# Antibody Fv variants against phosphocarrier protein HPr

The target is phosphocarrier protein HPr from Bacillota: MQKLTYKVKKMVGIHARPASALAQFARMYQSDIKLYCQNRCANAKRMVEIMELSIHKDEEILFEICGEDECRVVKALQQYCHSYL

The starting design is an antibody Fv, with heavy (H:) and light (L:) chains each numbered sequentially: VH: QVQLVQSGAEVKKPGSSVKVSCKASGGSISKYPISWVRQAPGQGLEWMGWIIQLFDATNYAQKFQGRVIITADESSNTAYMELNSLKSEDTAVYYCAKAEEYYDEDDDDDIIYAVTIWGQGTMVTVSS VL: DIVLTQTPLSLPVSLGDQASISCRSSQSLDDLDYFGSLHWYLQKPGQSPKLLIYKASNRDSGVPDRFSGSGSGTDFTLKISRVEAEDLGVYFCSQESFFLPVTFGAGTKLELK

This is the structural model for those sequences.
């Protein structure tokens, strides 16, 4: 299992497009990816679950990544967060 | 801005492979989707796949899955498309193209991707 | 798997005419599982495609205001208010999302009568 925490800098409010983008990104990888915000959990491959977290700027999020490609995924997600979140 | 320059025209036999290069200048391409799109003579545009090197990620159109390999070399700022098991139906102009980010000021969603920067195209002819 | 259907496939015009090209998506681009954006391109003979309109209605930089795009969901339209000789060529719609496959329509050839 790999873990990644990140403080959101760019995401504003509840937006279906950013949630869809993150879910599409996560679906490119084999690992299971869970996303936490304020002790609520979403499957990061499902945009509706991501939207239900209601993530806003300056909130801390946690990814939990588990699978054969988990080391590759944590690196990719670090770059994703820096670029888009 | 970024410019994409592709390798020259090629003539190939059926059953062989081709590898087309796409060299970028004026900026790094590693964080953006680099698509490969082909166009048979007198036909429409056919998306083959893309690579985003920063994410170590590729995506291939189902039609080309198993025959196409898209790669990139960060040190040379160059993307490559290799198409295997060539048939006469693969005769086409092959384009590399870079997505750019666009914004809609009237929408809370920030980012729109559109394929905007195109290489000059590479004619690949597959004939006996 | 998104399919874009363009009509007509050939559009003969006289210079100064108004032209209208339709693009229909096999599923709504506003679908929560997808969120695709519809774009319009012009390809002139011997050239690479060039972006005209992004996200249905936004003109790219340098595109004349005689070009307008509209539509949402499944039905999209490109209009040219007064066709000029430089507008002749093949028009493609595309749909593009963030990390999903790109789709192009079959094209509409705008040509002189």
């Amino acid at each position: 299992m790999q873990k990644l925490t990140y403080k959101v800098k760019k995401m504003v409010g509840i937006h279906a497009r950013p949630a869809s983008a993150l879910a599409q990104f996560a679906r490119m990888y084999q690992s299971d990816i869970k996303l936490y915000c304020q002790n609520r959990c979403a499957n990061a491959k499902r945009m509706v679950e991501i939207m239900e977290l209601s993530i806003h700027k300056d909130e801390e999020i946690l990814f939990e990544i588990c699978g054969e490609d988990e080391c590759r995924v944590v690196k990719a997600l670090q770059q994703y967060c820096h670029s888009y979140l | 801005q970024v410019q994409l320059v592709q390798s020259g025209a090629e003539v190939k036999k059926p059953g062989s492979s081709v590898k087309v290069s796409c060299k970028a200048s004026g900026g790094s391409i590693s964080k953006y989707p680099i698509s490969w799109v082909r166009q048979a003579p007198g036909q429409g545009l056919e998306w083959m796949g893309w690579i985003i090197q920063l994410f170590d990620a590729t995506n291939y159109a189902q039609k080309f899955q198993g025959r196409v390999i898209i790669t990139a070399d960060e040190s040379s700022n160059t993307a490559y498309m290799e198409l295997n098991s060539l048939k006469s139906e693969d005769t086409a102009v092959y384009y590399c193209a870079k997505a750019e980010e666009y914004y809609d000021e009237d929408d809370d969603d920030d980012i729109i991707y559109a394929v905007t920067i195109w290489g000059q195209g590479t004619m690949v002819t597959v004939s006996s | 798997d998104i399919v874009l259907t363009q009509t007509p496939l050939s559009l003969p015009v006289s210079l100064g005419d108004q032209a209208s090209i339709s693009c229909r998506s096999s599923q709504s681009l506003d679908d929560l599982d997808y969120f695709g954006s519809l774009h319009w391109y012009l390809q002139k003979p011997g050239q690479s495609p060039k972006l005209l309109i992004y996200k249905a209605s936004n003109r790219d930089s340098g595109v004349p205001d005689r070009f307008s795009g509209s539509g949402s969901g499944t039905d999209f339209t490109l209009k040219i208010s007064r066709v000029e000789a430089e507008d002749l060529g093949v028009y493609f719609c595309s749909q593009e999302s963030f990390f999903l496959p790109v789709t192009f329509g079959a094209g509409t050839k705008l040509e002189l009568k």

All structures and binding outcomes here are computed by a structure prediction model, not measured.

## H:D56S and L:F99W

Problem: The first variant shortens an acid in CDR-H2 (H:D56S) and enlarges an aromatic ring in CDR-L3 (L:F99W). How does it compare with the running best, here the starting design?

Solution: It is predicted to weaken binding by a large margin, so the starting design stays. H:D56 forms a salt bridge with target R72. Serine keeps the backbone hydrogen bond to R72 but has no charge to pair with it. L:W99 still covers target A21, Q24, F25, M28 and Y80, and adds Y84, yet its backbone hydrogen bond to Q24 disappears. Both losses may contribute, and the pair can't be separated.

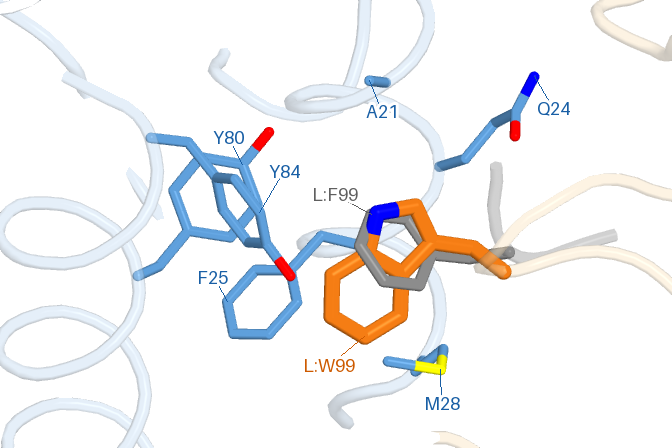
Close-up of L:F99W with target residues A21, Q24, F25, M28, Y80 and Y84; the old side chain is gray, the new one orange and the target blue. Dashes in these pictures mark polar contacts in a single prediction; the text goes by what most predictions agree on, which may be fewer bonds.

## H:F55S and L:F99S

Problem: Two phenylalanines, H:F55 in CDR-H2 and L:F99 in CDR-L3, both become serine. What happens when two aromatic rings give way to small polar side chains?

Solution: A large predicted loss follows, and the running best is unchanged. Before the mutations, H:F55 rests against target F25, Q79, Y80 and Y84, while L:F99 covers A21, Q24, F25, M28 and Y80. The model finds no reliable placement for the variant, so its new contacts can't be read. The likely reason is size and polarity: serine can't replace the nonpolar surface of either ring.

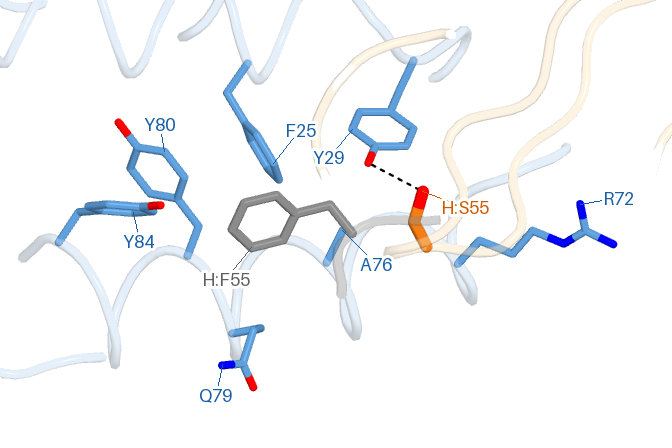
Close-up of H:F55S with target residues F25, Y29, R72, A76, Q79, Y80 and Y84.

## L:Y34H and L:F99L

Problem: This variant changes the light chain twice, with L:Y34H in CDR-L1 and L:F99L in CDR-L3. Can histidine and leucine stand in for the two aromatic residues?

Solution: Not according to the model, which is predicting much weaker binding; the running best stays. L:H34 loses the backbone hydrogen bond to target Q24. L:L99 keeps its own backbone bond to Q24 and still touches Q24, F25 and M28, but no longer reaches A21 or Y80. Elsewhere, H:Y113 loses its hydrogen bond to target Y84, although the backbone of H:K31 gains one there. Leucine's lack of an aromatic ring may explain part of the loss.

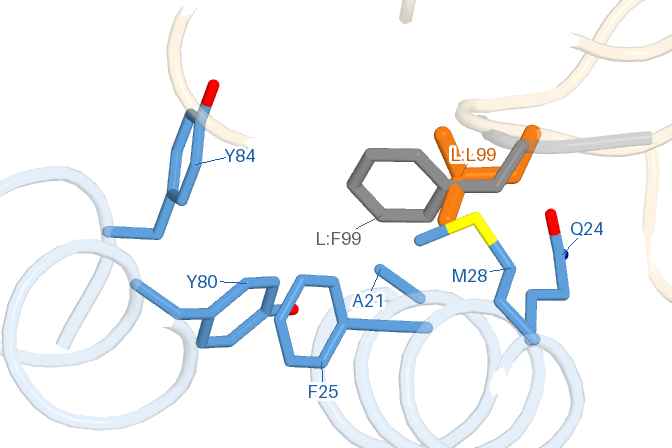
Close-up of L:F99L with target residues A21, Q24, F25, M28, Y80 and Y84.

## H:F55Y and H:I112M

Problem: H:F55Y adds a hydroxyl to the CDR-H2 ring, and H:I112M swaps one nonpolar side chain for another in CDR-H3. Does the combination help?

Solution: This variant is predicted to strengthen binding and becomes the running best, so both mutations are carried forward. H:Y55 keeps its contacts with target F25, Q79 and Y80 and its backbone hydrogen bond to Y29, while trading contact with Y84 for contact with A76. H:I112 has only a slight contact with target R17, and H:M112 has none that lasts. Tyrosine's mix of aromatic surface and polarity may suit this mixed patch, though the gain belongs to the pair.

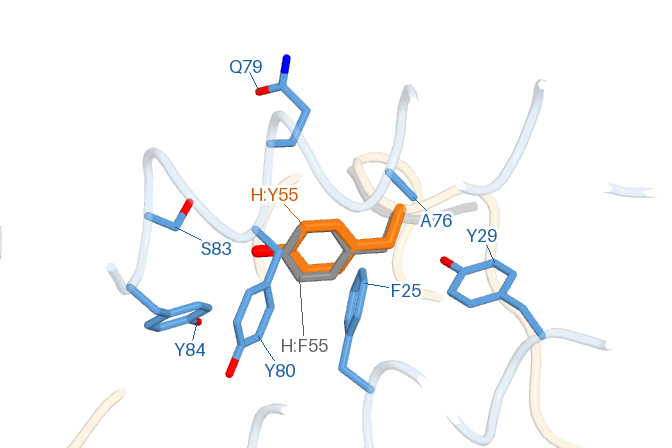
Close-up of H:F55Y with target residues F25, Y29, A76, Q79, Y80, S83 and Y84.

## H:D107S and L:F35Y

Problem: H:D107S removes an acid from CDR-H3, and L:F35Y adds a hydroxyl in CDR-L1. Does the tyrosine exchange work here too?

Solution: The prediction is a large loss, and the running best stays. H:107 makes no lasting target contact before or after. L:F35 rests against target R17, but L:Y35 has only a slight contact there. The hydrogen bond from H:Y113 to target Y84 also goes, as does the contact of L:F98 with A21. The added polarity at L:35 may be unwelcome, but the H:D107S mutation could matter as well.

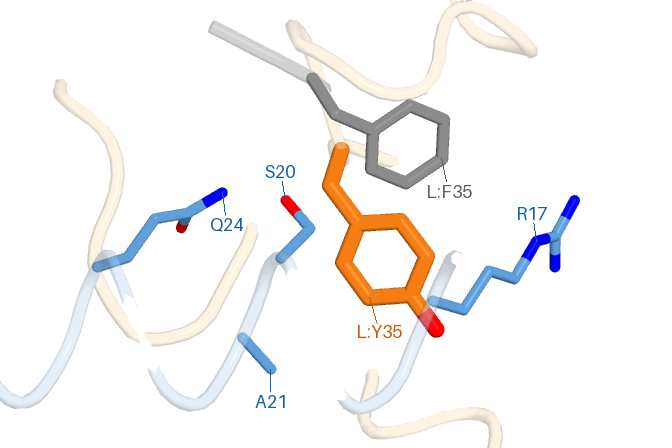
Close-up of L:F35Y with target residues R17, S20, A21 and Q24.

## H:D110F and L:F98W

Problem: In CDR-H3, H:D110F replaces an acid with an aromatic ring; in CDR-L3, L:F98W enlarges one. The acid pairs with a target arginine. Is the exchange worthwhile?

Solution: Yes, with a predicted gain that makes this variant the running best and carries both mutations forward. H:D110 has a salt bridge with target R17. H:F110 gives that up but touches M11, R17, P18 and A21. L:W98 widens its contact from A21 alone to R17, S20, A21 and Q24, with a backbone hydrogen bond to Q24. The larger nonpolar surface probably outweighs the lost charge pair, but the mutations' shares are unknown.

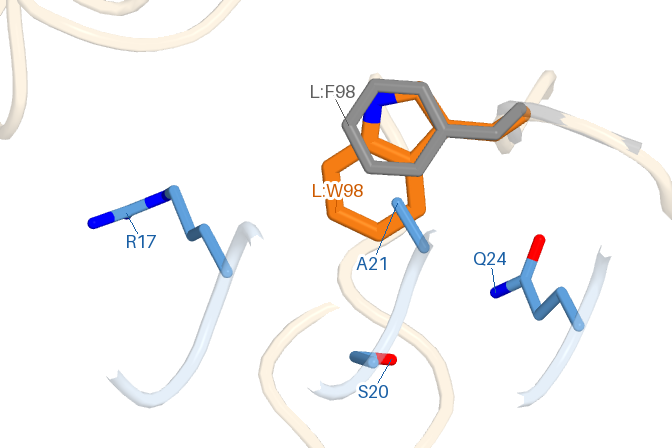
Close-up of L:F98W with target residues R17, S20, A21 and Q24.

## L:L32I and L:F99Y

Problem: L:L32I reshapes a nonpolar side chain in CDR-L1, while L:F99Y adds a hydroxyl in CDR-L3. Do these conservative mutations alter binding?

Solution: The predicted strength is about the same, so the running best is kept. L:I32 rests against target M47, where leucine has slight contact with M47 and S20. L:Y99 preserves every contact of the phenylalanine: Q24, F25, M28 and Y80, plus the backbone hydrogen bond to Q24. H:E101 also gains a hydrogen bond to target Y84. Keeping the aromatic ring at L:99 plausibly explains why little changes.

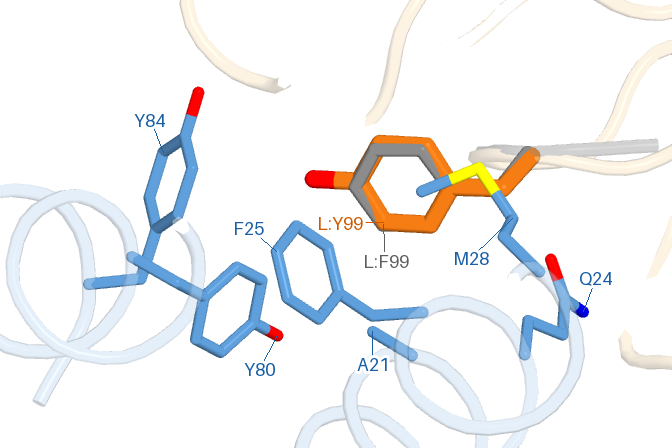
Close-up of L:F99Y with target residues A21, Q24, F25, M28, Y80 and Y84.

## H:D104L and L:F35I

Problem: H:D104L puts a nonpolar side chain in place of an acid in CDR-H3, and L:F35I removes a ring from CDR-L1. Does more nonpolar surface on one side make up for less aromatic surface on the other?

Solution: It does not; binding is predicted to weaken greatly, and the running best stays. H:L104 gains fuller contact with target R17. L:F35, however, covers A16, R17 and S20, whereas L:I35 touches R17 and A21. The backbone hydrogen bond from L:Y34 to target Q24 is lost, and L:W98 lets go of R17 and S20. Losing the ring at L:35 may disturb its neighbors, though H:D104L may share the blame.

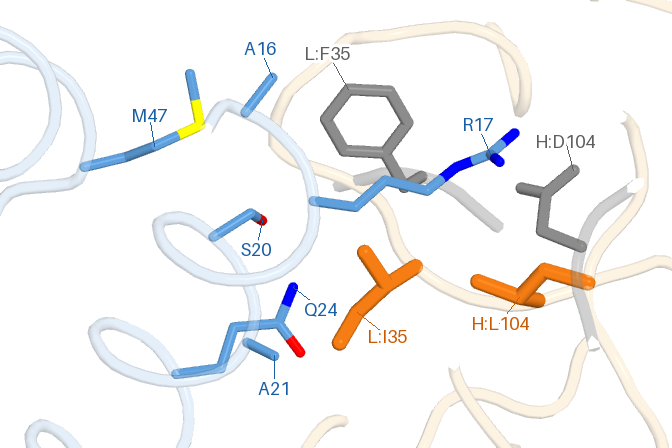
Close-up of L:F35I and H:D104L with target residues A16, R17, S20, A21, Q24 and M47.

## H:L54P and L:S97Y

Problem: H:L54P introduces proline into CDR-H2, and L:S97Y swaps a small polar residue in CDR-L3 for a large one. Can the interface absorb both?

Solution: The model expects a large loss of binding, leaving the running best in place. H:L54 rests against target Q79, but H:P54 has only slight contact. L:S97 hydrogen-bonds to target Q24; L:Y97 bonds to S20 instead and touches Q24. Nearby, L:Y34 loses its backbone hydrogen bond to Q24, and L:W98 leaves R17 and S20 while gaining Y84. Tyrosine's bulk may displace these neighbors, but the proline is an equally open suspect.

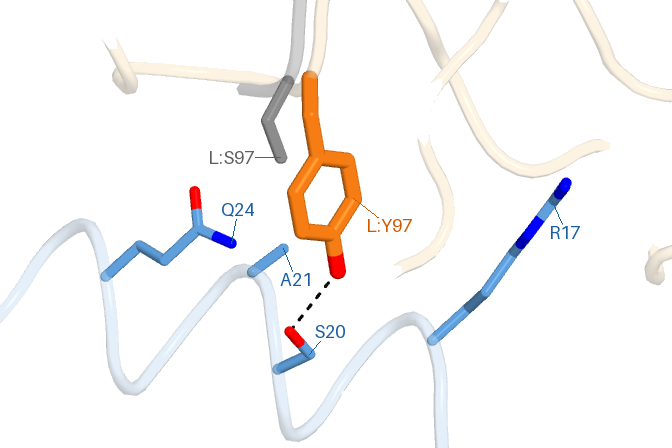
Close-up of L:S97Y with target residues R17, S20, A21 and Q24.

## L:Y34D and L:W98F

Problem: L:Y34D places an acid in CDR-L1, near basic target residues, and L:W98F restores the smaller ring in CDR-L3. Does a new charge pair pay for the change?

Solution: Apparently not, since this variant shows a plain predicted loss and the running best holds. L:D34 forms a salt bridge with target R27 but gives up the backbone hydrogen bond to Q24. L:F98 keeps S20, A21, Q24 and its backbone bond to Q24, but loses contact with R17. Phenylalanine's smaller surface may account for some of the loss; the cost of L:Y34D can't be told apart.

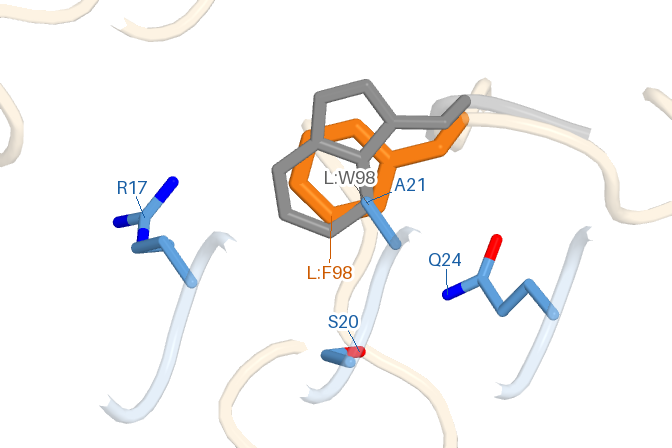
Close-up of L:W98F with target residues R17, S20, A21 and Q24.

## H:Y55S and H:Y113V

Problem: Two heavy-chain tyrosines are replaced, one in CDR-H2 (H:Y55S) and one in CDR-H3 (H:Y113V). How much does the design depend on them?

Solution: Heavily, it seems: the predicted loss is large, and the running best remains. H:Y55 covers target F25, A76, Q79 and Y80, with a backbone hydrogen bond to Y29, while H:Y113 hydrogen-bonds to Y84. The variant has no dependable predicted placement, so its contacts stay unknown. Serine lacks the ring, and valine's side chain can't hydrogen-bond, which offers a likely reason for the loss.

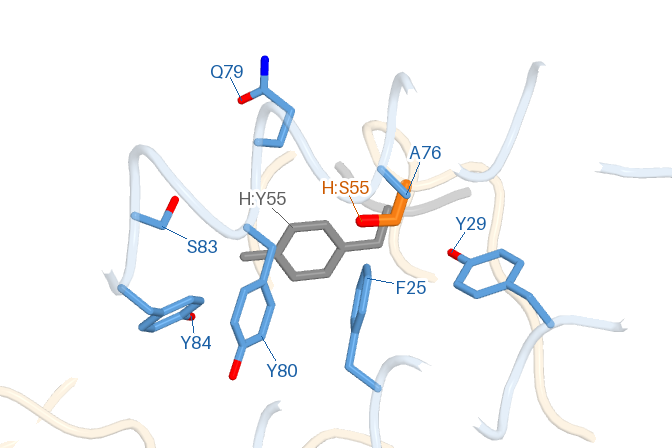
Close-up of H:Y55S with target residues F25, Y29, A76, Q79, Y80, S83 and Y84.

## H:Y113K and L:L32D

Problem: Two charges enter here, a lysine in CDR-H3 (H:Y113K) and an aspartate in CDR-L1 (L:L32D). Are they tolerated?

Solution: They are predicted to weaken binding severely, and the running best is retained. H:K113 loses the hydrogen bond to target Y84 and finds no lasting contact. L:D32 keeps a slight contact with target M47 but none with S20. H:F110 also loses R17, P18 and A21. New bonds from H:E101 to target Y84 and from H:D109 to target K10, the latter a salt bridge, don't rescue the prediction. A charge beside nonpolar M47 is a poor match, but either mutation may be responsible.

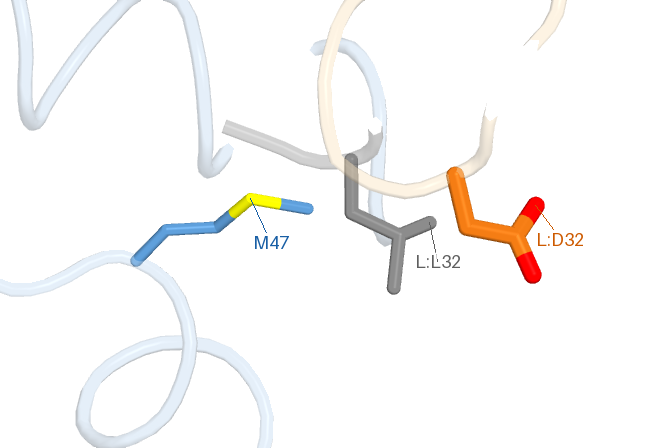
Close-up of L:L32D with target residue M47.

## H:Y55F and H:F110Y

Problem: H:Y55F removes a hydroxyl from CDR-H2, and H:F110Y adds one in CDR-H3. Does it matter which ring carries it?

Solution: It seems to, as the variant carries a plain predicted loss and the running best stays. H:F55 regains target Y84 but loses A76, keeping F25, Q79, Y80 and the backbone bond to Y29. H:Y110 still touches R17 and P18 but no longer M11 or A21. The extra polarity may fit poorly beside those two nonpolar residues, though the pair leaves each mutation's share open.

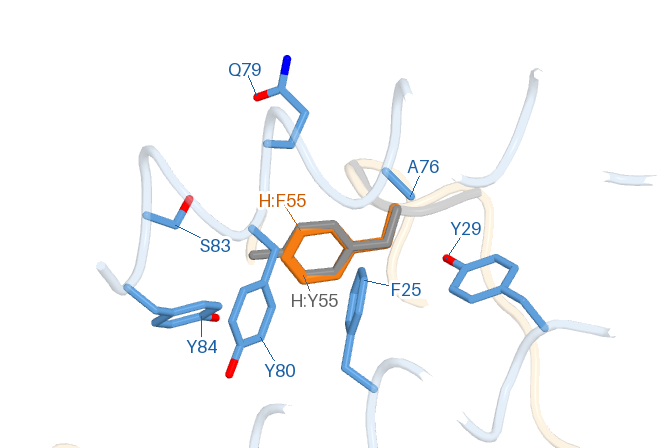
Close-up of H:Y55F with target residues F25, Y29, A76, Q79, Y80, S83 and Y84.

## H:L54H and L:F35L

Problem: H:L54H brings a polar ring into CDR-H2, and L:F35L swaps a ring for a branched nonpolar chain in CDR-L1. Are these substitutes good enough?

Solution: Binding is predicted to weaken, plainly but not drastically, so the running best continues. H:H54 keeps the contact with target Q79. L:L35 still touches R17 and S20 but loses A16, and L:W98 loses S20. H:E101 gains a hydrogen bond to target Y84. Leucine's missing aromatic surface is one possible cause.

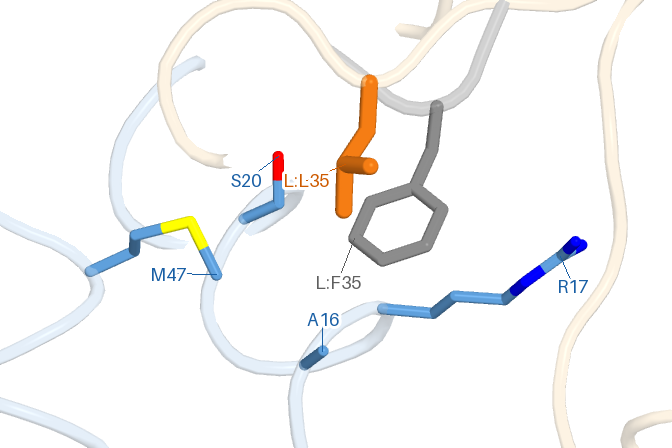
Close-up of L:F35L with target residues A16, R17, S20 and M47.

## H:K31M and H:D109I

Problem: H:K31M in CDR-H1 and H:D109I in CDR-H3 replace charged residues with nonpolar ones. Does the interface accept them?

Solution: The prediction is a large loss, with no change to the running best. H:K31 rests against target Y84, and H:D109 touches M11. No trustworthy placement emerges for the variant, so the old contacts alone don't explain the result, and neither mutation can be singled out.

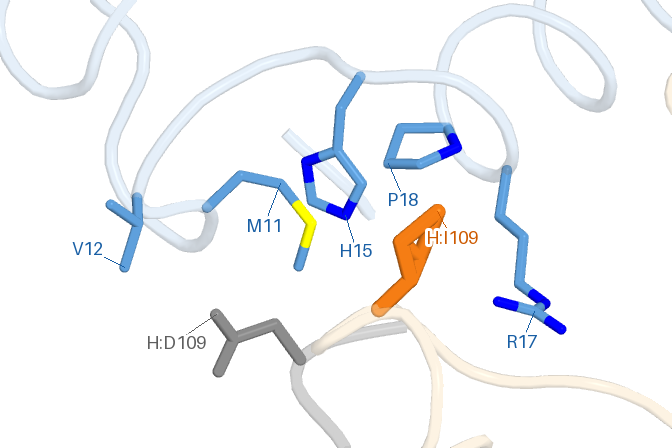
Close-up of H:D109I, with the variant laid onto the earlier design's pose, and target residues M11, V12, H15, R17 and P18.

## H:Y55W and L:F99I

Problem: H:Y55W enlarges the CDR-H2 ring, while L:F99I removes the one in CDR-L3. Can the bigger ring compensate?

Solution: No; a large loss is predicted, and the running best stands. H:W55 keeps F25, Y80 and the backbone bond to Y29, and gains M28 and Y84, but loses A76 and Q79. L:I99 loses Y80 and its backbone hydrogen bond to Q24. L:W98 shifts too, leaving R17 and S20 for Y80 and Y84, and its side chain bonds to the backbone of A21. The missing ring at L:99 is a likely contributor, but tryptophan's bulk may be another.

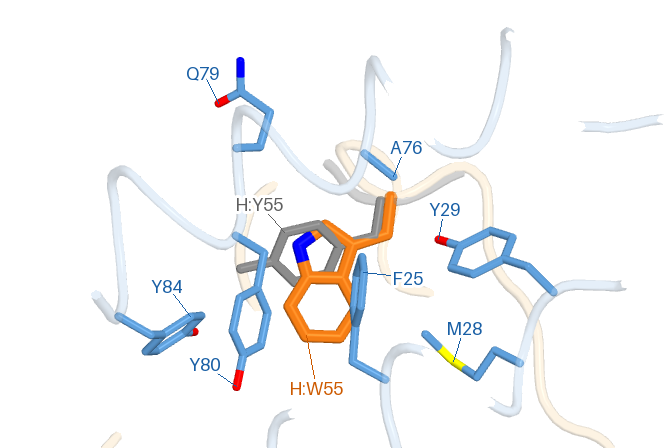
Close-up of H:Y55W with target residues F25, M28, Y29, A76, Q79, Y80 and Y84.

## H:D56L and L:L100V

Problem: H:D56L swaps the CDR-H2 acid for a nonpolar residue, and L:L100V trims a side chain in CDR-L3. Is the acid still needed?

Solution: Probably, since this variant is predicted to bind far more weakly and the running best is kept. H:L56 retains both the backbone hydrogen bond and the contact with target R72, and L:V100 still touches Q24. Elsewhere, L:Y34 loses its backbone bond to Q24, and L:F35 loses S20. Removing a negative charge beside positive R72 may be costly, but the contacts don't settle which mutation matters more.

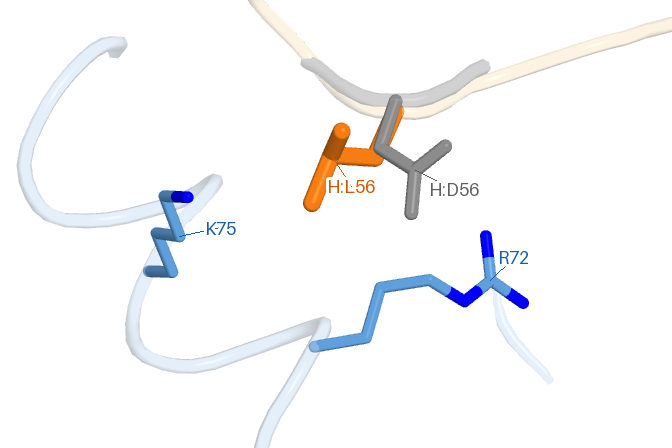
Close-up of H:D56L with target residues R72 and K75.

## The final design

The overall best carries H:F55Y, H:I112M, H:D110F and L:F98W, and is predicted to bind far more strongly than the starting design: VH: QVQLVQSGAEVKKPGSSVKVSCKASGGSISKYPISWVRQAPGQGLEWMGWIIQLYDATNYAQKFQGRVIITADESSNTAYMELNSLKSEDTAVYYCAKAEEYYDEDDDDFIMYAVTIWGQGTMVTVSS VL: DIVLTQTPLSLPVSLGDQASISCRSSQSLDDLDYFGSLHWYLQKPGQSPKLLIYKASNRDSGVPDRFSGSGSGTDFTLKISRVEAEDLGVYFCSQESWFLPVTFGAGTKLELK

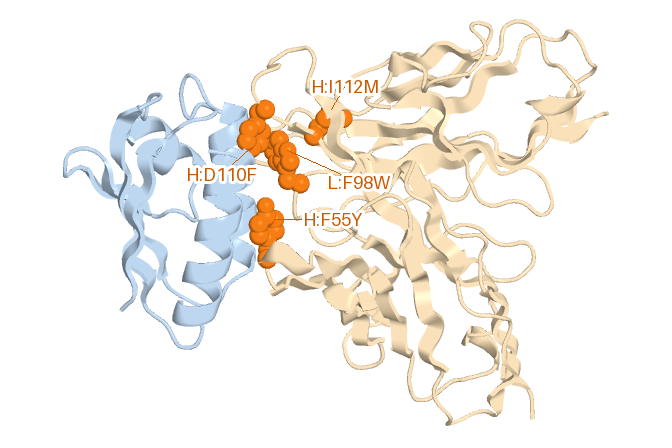
The whole final complex, with the target in pale blue, the binder in pale orange and the side chains that differ from the start as orange spheres.

## What this target wants from a binder

Problem: Which positions carry the interface, and what should each one hold?

Solution: Every variant pairs two mutations, so these lessons are what the predictions favor, not isolated effects. At H:55, they favor tyrosine against target F25, A76, Q79 and Y80; phenylalanine is a weaker fit, and serine and tryptophan appear only in variants with large losses. At L:99, an aromatic ring of moderate size suits Q24, F25, M28 and Y80: phenylalanine and tyrosine look equivalent, while leucine, isoleucine, serine and tryptophan all accompany large losses.

Around target R17 and A21, broad nonpolar rings are favored, with phenylalanine at H:110 and tryptophan at L:98. L:35 favors phenylalanine, because tyrosine, isoleucine and leucine all come with losses. Polar and charged groups still have their places: an acid at H:56 beside R72, tyrosine at H:113 for its hydrogen bond to Y84, and tyrosine at L:34, whose backbone bonds to Q24.

The predictions advise against small polar residues in place of the central rings, and against assuming that a new salt bridge or hydrogen bond repays lost contacts. Proline at H:54, tyrosine at L:97 and nonpolar replacements at H:31 and H:109 also look risky, though their partners leave the cause in doubt.